# Side-chain replacements in a nanobody modelled against FlbT

The nanobody covered a mixed surface of the flagellar biosynthesis repressor FlbT from Betaproteobacteria. The site ran from hydrophobic side chains on β-strands, across loops, to a helical face where leucines lay among charged and aromatic residues. All structures and outcomes described here were computed, so they are a model's predictions of binding and not measurements.

Target sequence: MSLKISLKAGERIFVGGAVIQNGPTPCEFLIHNDVPLLREKDILNEDEATSHCRRIQLCVQLMYMDRPNLTGYQKKYAQLVDELLIAAPSTASFVADINHHLAFGEYYHAIKSAKRLVAYEEELIRHAQST

Starting nanobody (VHH) sequence: QVQLQESGGGLVQAGGSLRLSCAGSGRIFFTRYTAWFRQAPGKEREFVSSIHSFLEEQVYRDSVKGRFTIARDNAANAVYLQMNSLKPEDTAVYYCAALILPRRVHYWGQGTQVTVSS

Predicted structure:
Amino acid sequence: MSLKISLKAGERIFVGGAVIQNGPTPCEFLIHNDVPLLREKDILNEDEATSHCRRIQLCVQLMYMDRPNLTGYQKKYAQLVDELLIAAPSTASFVADINHHLAFGEYYHAIKSAKRLVAYEEELIRHAQST
Amino acid sequence: QVQLQESGGGLVQAGGSLRLSCAGSGRIFFTRYTAWFRQAPGKEREFVSSIHSFLEEQVYRDSVKGRFTIARDNAANAVYLQMNSLKPEDTAVYYCAALILPRRVHYWGQGTQVTVSS
């Protein structure tokens, strides 16, 4: 079972613990086995994790990308989520979605759910500023 | 491009203190650790301390434990090394480093000189 990957010139990708950067021309390749994979557009860097929900997204991302430190990330995740639910109880359904995917080991989908939480946080901030 | 900039080095008498600062700029992809290394004249570059960029767990070389403290300021996107009870043996160029994997430095700063006189 193979996954086809196309990269733009200079595009970065995380594959199986490795960070790969493409050369100056577009390329294609196949991945024949099941490994952790995140495309550059799906990766939140630490300097971008400036909000509480972005820190939660980064934490979930690290569970996927840095399995040896999983226990540390799980502990930090629980702390960040507890703080969020106290400050913004309306986030509870978004947190439940993330927790569901984490419980089933579906880390890519957990990251996608965390992105929806971040989008909701941005809406809350915009609403508070416009009224 | 990632750029690491050290500051805070200088000349200090034994028993004194210095605070080094490492500020990063540019897109750092997948870094997990920030570390300080040092190199004395005629010696190999050696590990001093590291901090996990997200978990903030710290590691120290045995010879600096209890004297040096590494900390991260997320708001400034900077890492600090507080060096107390400095000894002449701490004299070296101190380098900030960013690591994606343990034991492999992916980006180096230019270094800042620390000189401890007796």

Numbering is sequential along each chain and follows no antibody scheme. Residues belong to the binder unless assigned to the target.

In the starting model, F29 and F30 of CDR1 lay against target V19 and I43, flanked by salt bridges from R27 and R32. In CDR2, F54 rested on the helical face around target L58 and L62, while I100 of CDR3 touched target V19. A script chose the replacements, and each variant was built on, and compared with, the best design so far.

## 1. I28A/R32G/I100L

Combining I28A/R32G in CDR1 with I100L in CDR3 left predicted affinity about the same. Glycine removed the salt bridge from R32 to target D66, and L100 lost hold of target V19, while position 28 still only grazed target N45. New contacts from L101 to target D66 and from P102 to target G17 may have offset the losses. The starting design was retained.

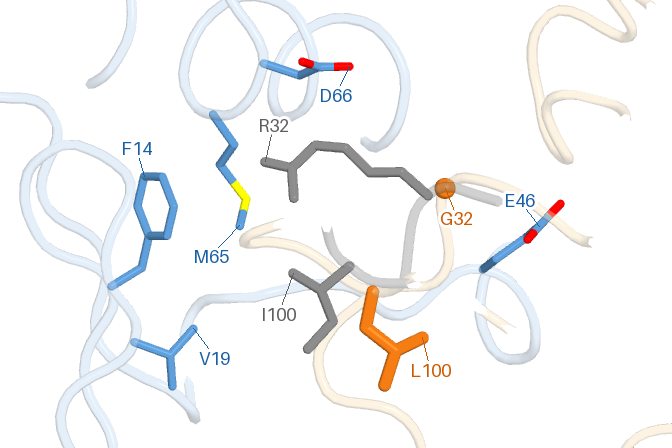
R32G/I100L near target F14, V19, M65 and D66, with old side chains in gray, new ones in orange and target residues in blue. These views use one predicted model apiece and draw its polar contacts as dashes; the text goes by what most predictions agree on, which may be fewer bonds.

## 2. F30Y/H52L

The modelled interaction was essentially unchanged by F30Y in CDR1 with H52L in CDR2. Y30 stayed on target V19, I43 and M65, but exchanged contact with target I13 and F14 for backbone hydrogen bonds to target N45 and E46. Leucine could not reproduce the hydrogen bond from H52 to target Y73 and lay against target N69 instead. Gains and losses apparently balanced, and neither replacement was kept.

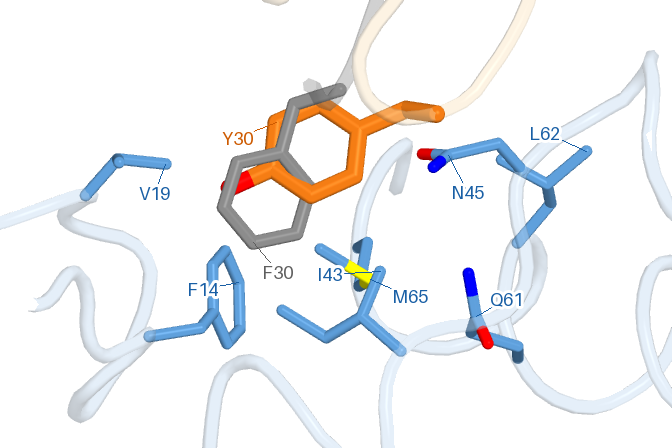
F30Y among target F14, V19, I43, N45 and M65.

## 3. R27W/F54W

With R27W in CDR1 and F54W in CDR2, predicted affinity decreased sharply. R27 had formed salt bridges with target E40 and E48, and F54 had fitted against target L58, C59, L62, Y73 and K76. The variant could not be placed reliably on the target and was discarded. Loss of the positive charge or crowding by the larger ring at position 54 could each have been responsible.

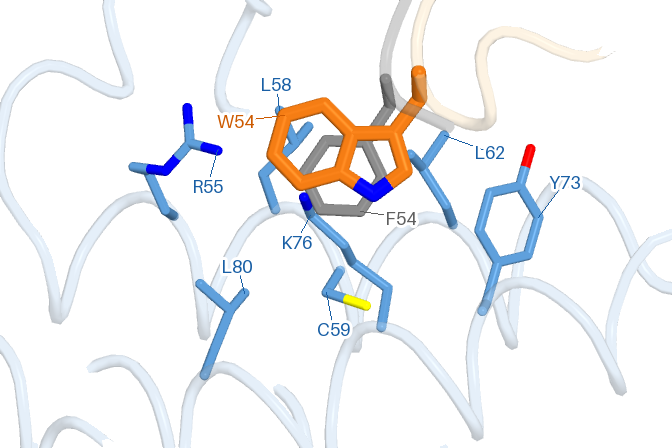
F54W beside target L58, C59, L62, Y73 and K76.

## 4. F30L/R32F

The CDR1 pair F30L/R32F made the modelled interaction stronger. The binder shifted, and F32 gave up the arginine's salt bridge to target D66 to settle against target E46, L58 and L62. The smaller L30 kept target V19, I43 and M65 and added a backbone hydrogen bond to target N45. Target D66 found new partners in Y33 and L101.

Covering the target's helical leucines with an aromatic ring plausibly helped, although the two replacements were not tested separately. This variant became the best design so far.

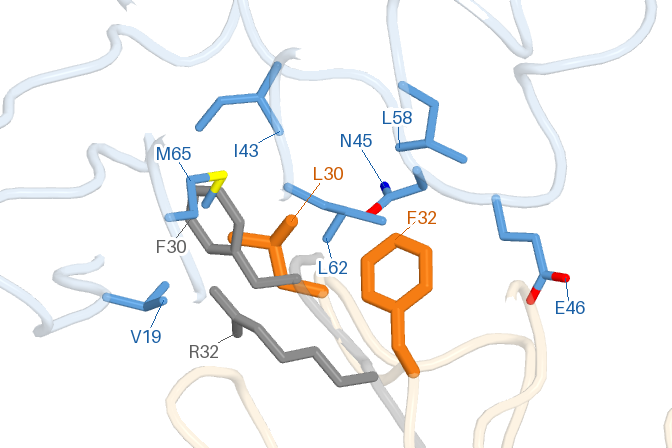
F30L/R32F with target V19, I43, N45, E46, L58 and L62.

## 5. F29L/L55F

A large decrease in predicted affinity followed F29L in CDR1 with L55F in CDR2. Beforehand, F29 had covered target R12, V19, I43 and N45, and L55 had lain along target G72, Y73 and K76. One side chain shrank and the other grew, but without a dependable model of the complex, the loss could not be traced to either. Both were dropped.

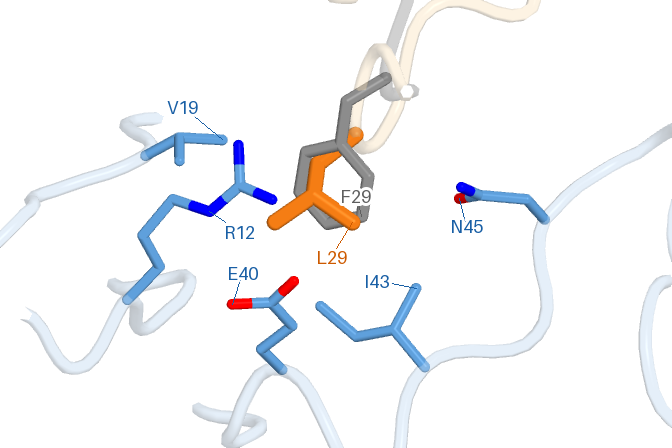
F29L near target R12, V19, E40, I43 and N45.

## 6. S53H

The single CDR2 replacement S53H increased predicted affinity. Serine had offered only a hydrogen bond to target E46, whereas histidine kept that bond and also packed against the glutamate. Elsewhere, L30 reached target F14, and P102 left target G17. The imidazole ring probably suited this spot by adding contact surface while remaining polar. S53H was carried forward.

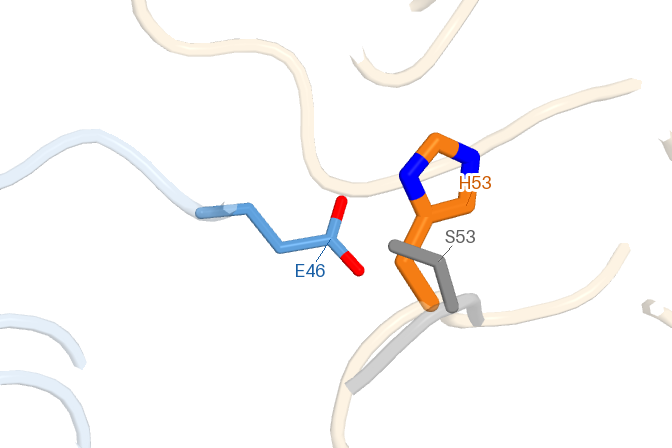
S53H beside target E46.

## 7. F29I

The modelled interaction became weaker with F29I in CDR1. Isoleucine retained target V19 and N45 but did not reach target R12 or I43 as the ring had. The hydrogen bond from H53 to target E46 and the contact of I100 with target V19 also disappeared, although R27 gained a salt bridge to target E48. The β-branched side chain may have fitted this loop arrangement poorly, and it was not kept.

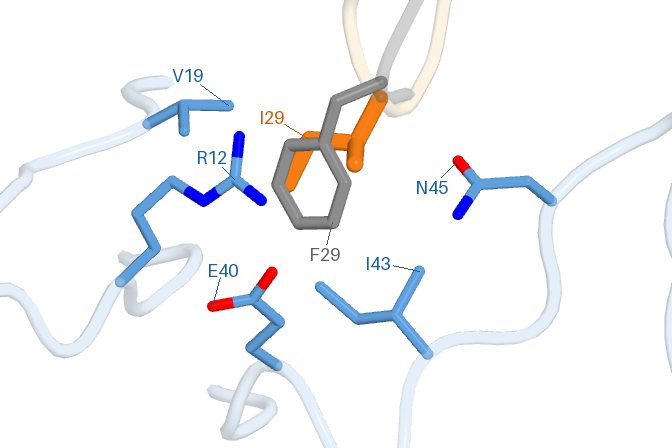
F29I with target R12, V19, I43 and N45.

## 8. F54I/I100E/L101K

Predicted affinity decreased when F54I in CDR2 was joined by I100E/L101K in CDR3. In a shifted pose, I54 touched target L58, L62 and Y73 but lost target R55, C59 and K76. The charged E100 and K101 made no lasting contacts, whereas their predecessors had rested on target V19 and D66, respectively. A new salt bridge from E56 to target K76 apparently did not make up for the reduced packing, and the variant was set aside.

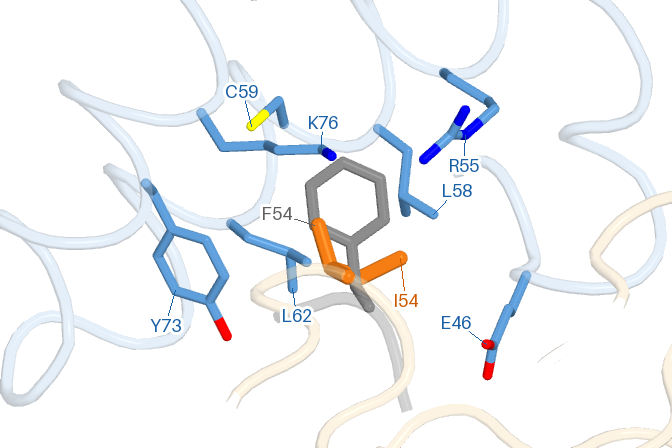
F54I among target R55, L58, C59, L62, Y73 and K76.

## 9. L101T/R104N/H106L

The CDR3 replacements L101T/R104N/H106L increased predicted affinity. H106 had lacked a stable partner, but L106 lay against target V19, a natural match between aliphatic side chains. T101 preserved the contact with target D66, and N104 remained at the margin, brushing target G17.

The new leucine contact was a plausible source of the gain, though it was not isolated. The gain came even as H53 lost its hydrogen bond to target E46, suggesting that this bond was dispensable. All three replacements entered the best design so far.

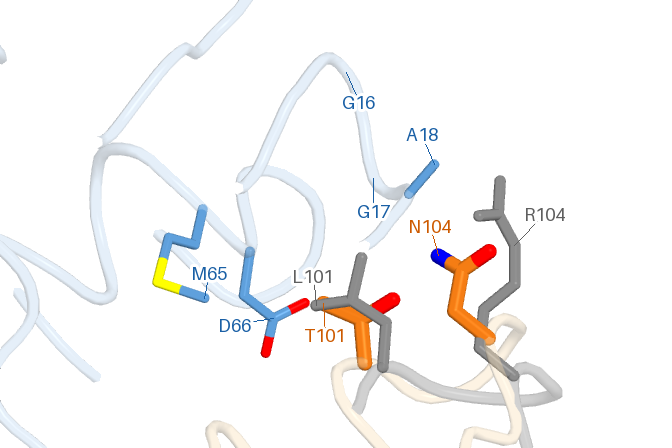
L101T/R104N near target G16, G17, A18, M65 and D66.

## 10. F29L/H53T

Pairing F29L in CDR1 with H53T in CDR2 made the modelled interaction much weaker. L29 held target R12 and E40 but let go of target V19 and I43. T53 formed a hydrogen bond to target E46 in place of the histidine's packing. In CDR3, I100 parted from target F14 and T101 from target D66. Packing was thus reduced in all three loops, which may explain the size of the loss. The pair was rejected.

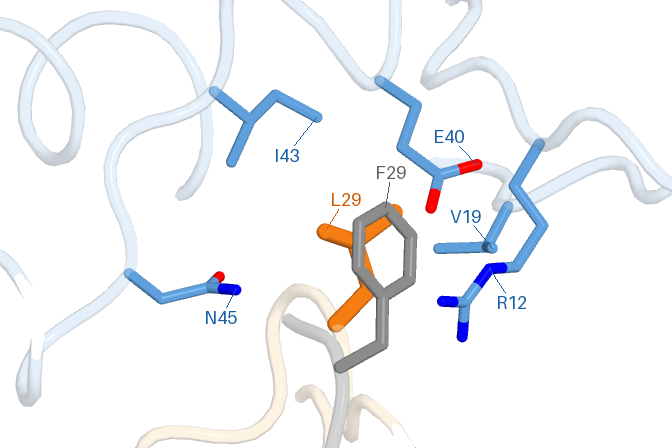
F29L beside target R12, V19, E40 and I43.

## 11. Y33M/F54K

For Y33M in CDR1 with F54K in CDR2, predicted affinity decreased steeply. Methionine lacked the hydroxyl with which Y33 could hydrogen-bond to target D66. Lysine put a positive charge where F54 had met target L58, C59 and L62, next to the like-charged target R55 and K76. Either change could have been harmful, but no trustworthy pose emerged to distinguish them, and neither was retained.

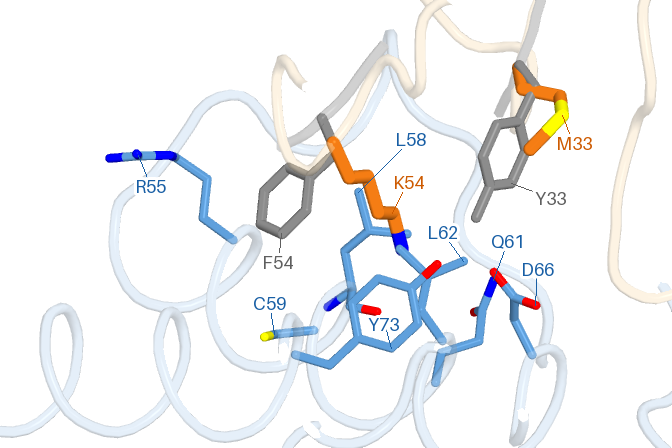
Y33M/F54K laid onto the earlier design's pose, with target R55, L58, C59, L62 and D66.

## 12. T31I/H53T

A much weaker modelled interaction resulted from T31I in CDR1 with H53T in CDR2. T31 had only skimmed target E46, and I31 made no persistent contact, while T53 scarcely reached the glutamate that H53 had covered. F32 also came away from target E46 and L58, and T101 from target D66. This second loss involving H53T was consistent with a preference for histidine, although threonine was never tested alone. The best design so far stood.

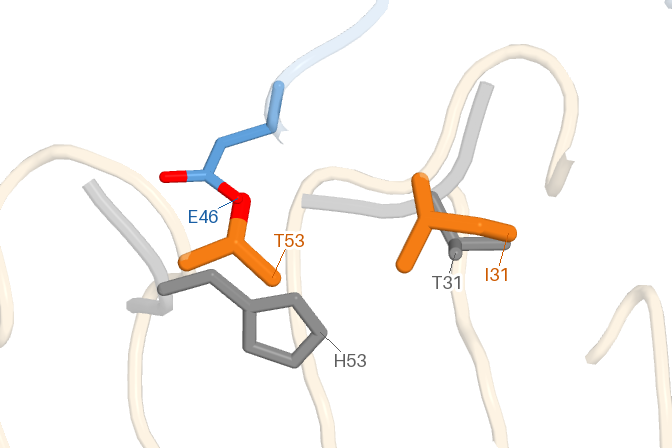
T31I/H53T around target E46.

## 13. F29L/P102Q

With F29L in CDR1 and P102Q in CDR3, predicted affinity increased. P102 had made only glancing contact with target D66, whereas Q102 formed a backbone hydrogen bond to it. L29 left target R12, V19, E40 and I43 for target N45. Nearby contacts were redistributed: L30 traded target F14 and M65 for target E40, I100 took up target M65, F32 gained target N45, and F54 lost target L62.

Removing proline freed a backbone amide and may have let CDR3 fit more closely. Because F29L had also appeared in two much poorer variants, its effect probably depended on the accompanying residues. Both replacements were carried forward.

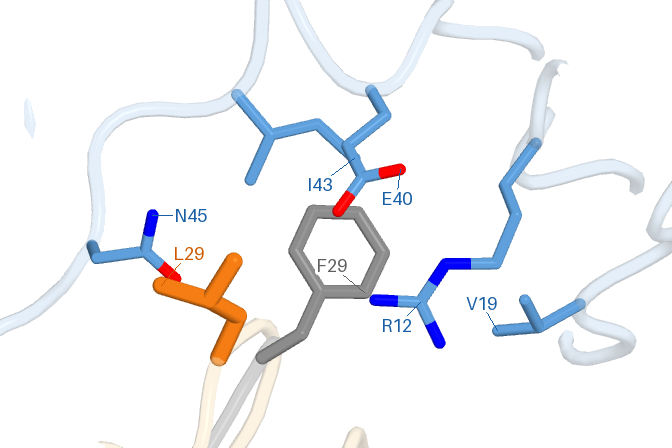
F29L among target R12, V19, E40, I43 and N45.

## 14. H52W/T101H

The modelled interaction became far weaker with H52W in CDR2 and T101H in CDR3. H52 had both touched and hydrogen-bonded to target Y73, and T101 had sat against target F14 and D66. Both replacements added bulk at occupied sites, so crowding was a reasonable guess, but the variant's placement was too uncertain to confirm it. Neither was adopted.

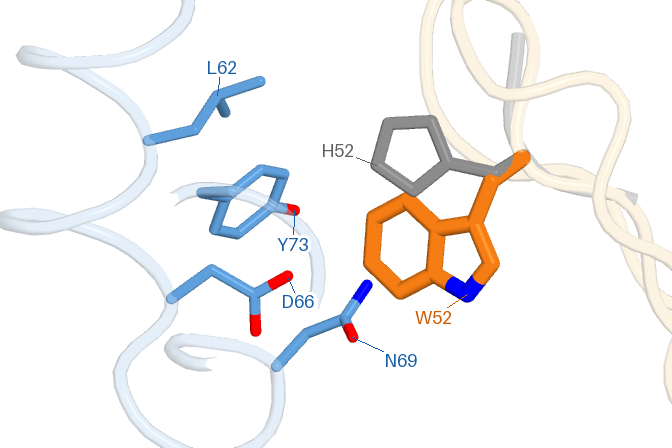
H52W laid onto the earlier design's pose, near target L62, D66, N69 and Y73.

## 15. F54V/Q102G

Introducing F54V in CDR2 with Q102G in CDR3 greatly decreased predicted affinity. Valine reached only target L58 and L62, where phenylalanine had spanned target R55, L58, C59 and K76. G102 lost the backbone hydrogen bond to target D66, and R27 lost its salt bridge to target D47. A shorter hydrophobic anchor and a more flexible CDR3 may both have contributed. The variant was discarded.

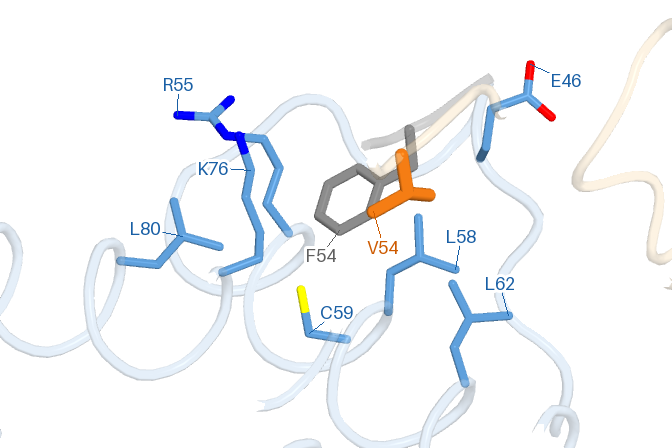
F54V with target R55, L58, C59, L62 and K76.

## 16. L30Y

On its own, L30Y in CDR1 made the modelled interaction weaker. Tyrosine kept the contacts with target V19 and I43 and the backbone hydrogen bond to target N45, while exchanging target E40 for target R12. In CDR3, R103 left target P68, and N104 switched from packing against target G17 to hydrogen-bonding with its backbone. These modest changes did not clearly explain the loss. Leucine was retained.

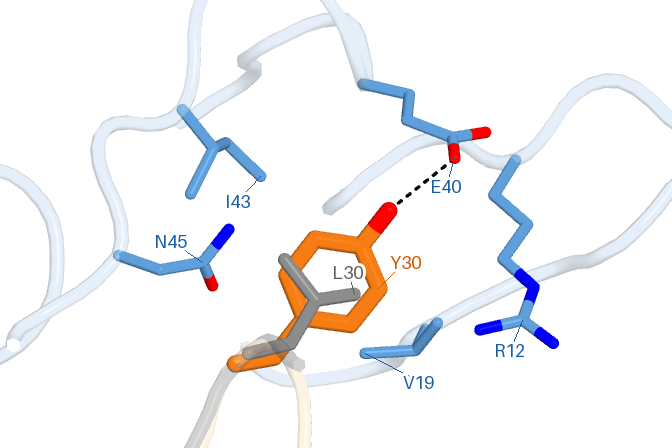
L30Y beside target R12, V19, E40, I43 and N45.

## 17. L30F/E57K

Predicted affinity decreased with L30F in CDR1 and E57K in CDR2. F30 kept all of the leucine's partners and added target R12. E57 had lightly touched target N69 and G72, whereas K57 had no regular partner. R103 and N104 changed as they had with L30Y, and Y107 lost its hydrogen bond to target R12. The resemblance suggested that a ring at position 30 disturbed CDR3, although E57K could also have contributed. The variant was not kept.

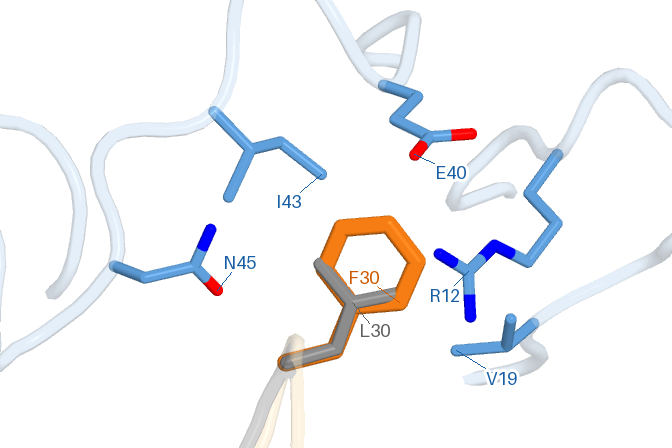
L30F near target R12, V19, E40, I43 and N45.

## The final design

Variant 13 was the best overall, with a confidently modelled interface and far higher predicted affinity than the starting design. It carried F29L/F30L/R32F/S53H/L101T/P102Q/R104N/H106L.

Final sequence: QVQLQESGGGLVQAGGSLRLSCAGSGRILLTFYTAWFRQAPGKEREFVSSIHHFLEEQVYRDSVKGRFTIARDNAANAVYLQMNSLKPEDTAVYYCAALITQRNVLYWGQGTQVTVSS

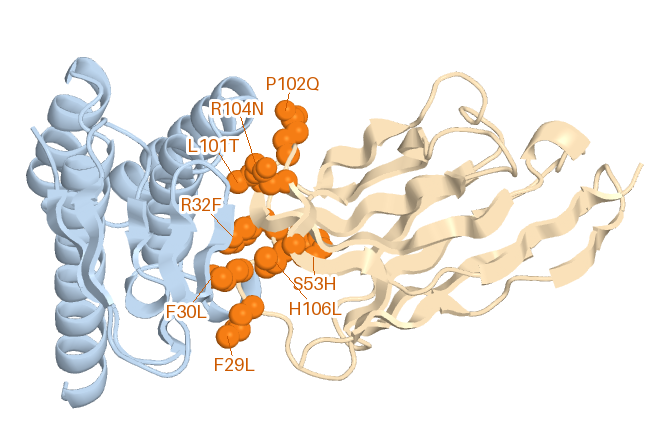
The whole final complex, with the target in pale blue, the binder in pale orange and side chains that differ from the start as orange spheres.

## What the predictions favored against FlbT

On the helical face, the predictions favored phenylalanine at both positions 32 and 54, meeting around target L58, with L55 alongside. Histidine suited position 53, against target E46, and was the only gain isolated by a single replacement. Over the hydrophobic patch of target F14, V19, I43 and M65, the best design used the aliphatic L30, I100 and L106.

Polar contacts surrounded this packing. R27 paired with target D47 and E48, and framework R72 with target E46. Y33 and Q102 hydrogen-bonded to target D66, the latter through a backbone bond, and H52 to target Y73. A salt bridge to target D66 was not required.

The predictions argued most consistently against replacing F54: every variant with tryptophan, isoleucine, lysine or valine there fared worse, although each carried other changes. They also disfavored isoleucine at position 29 and a return from leucine to an aromatic ring at position 30. With less certainty, because they were tested only in combinations, the choices to avoid included threonine at position 53, charges at positions 100 and 101, and large aromatic side chains at positions 27, 52 and 55.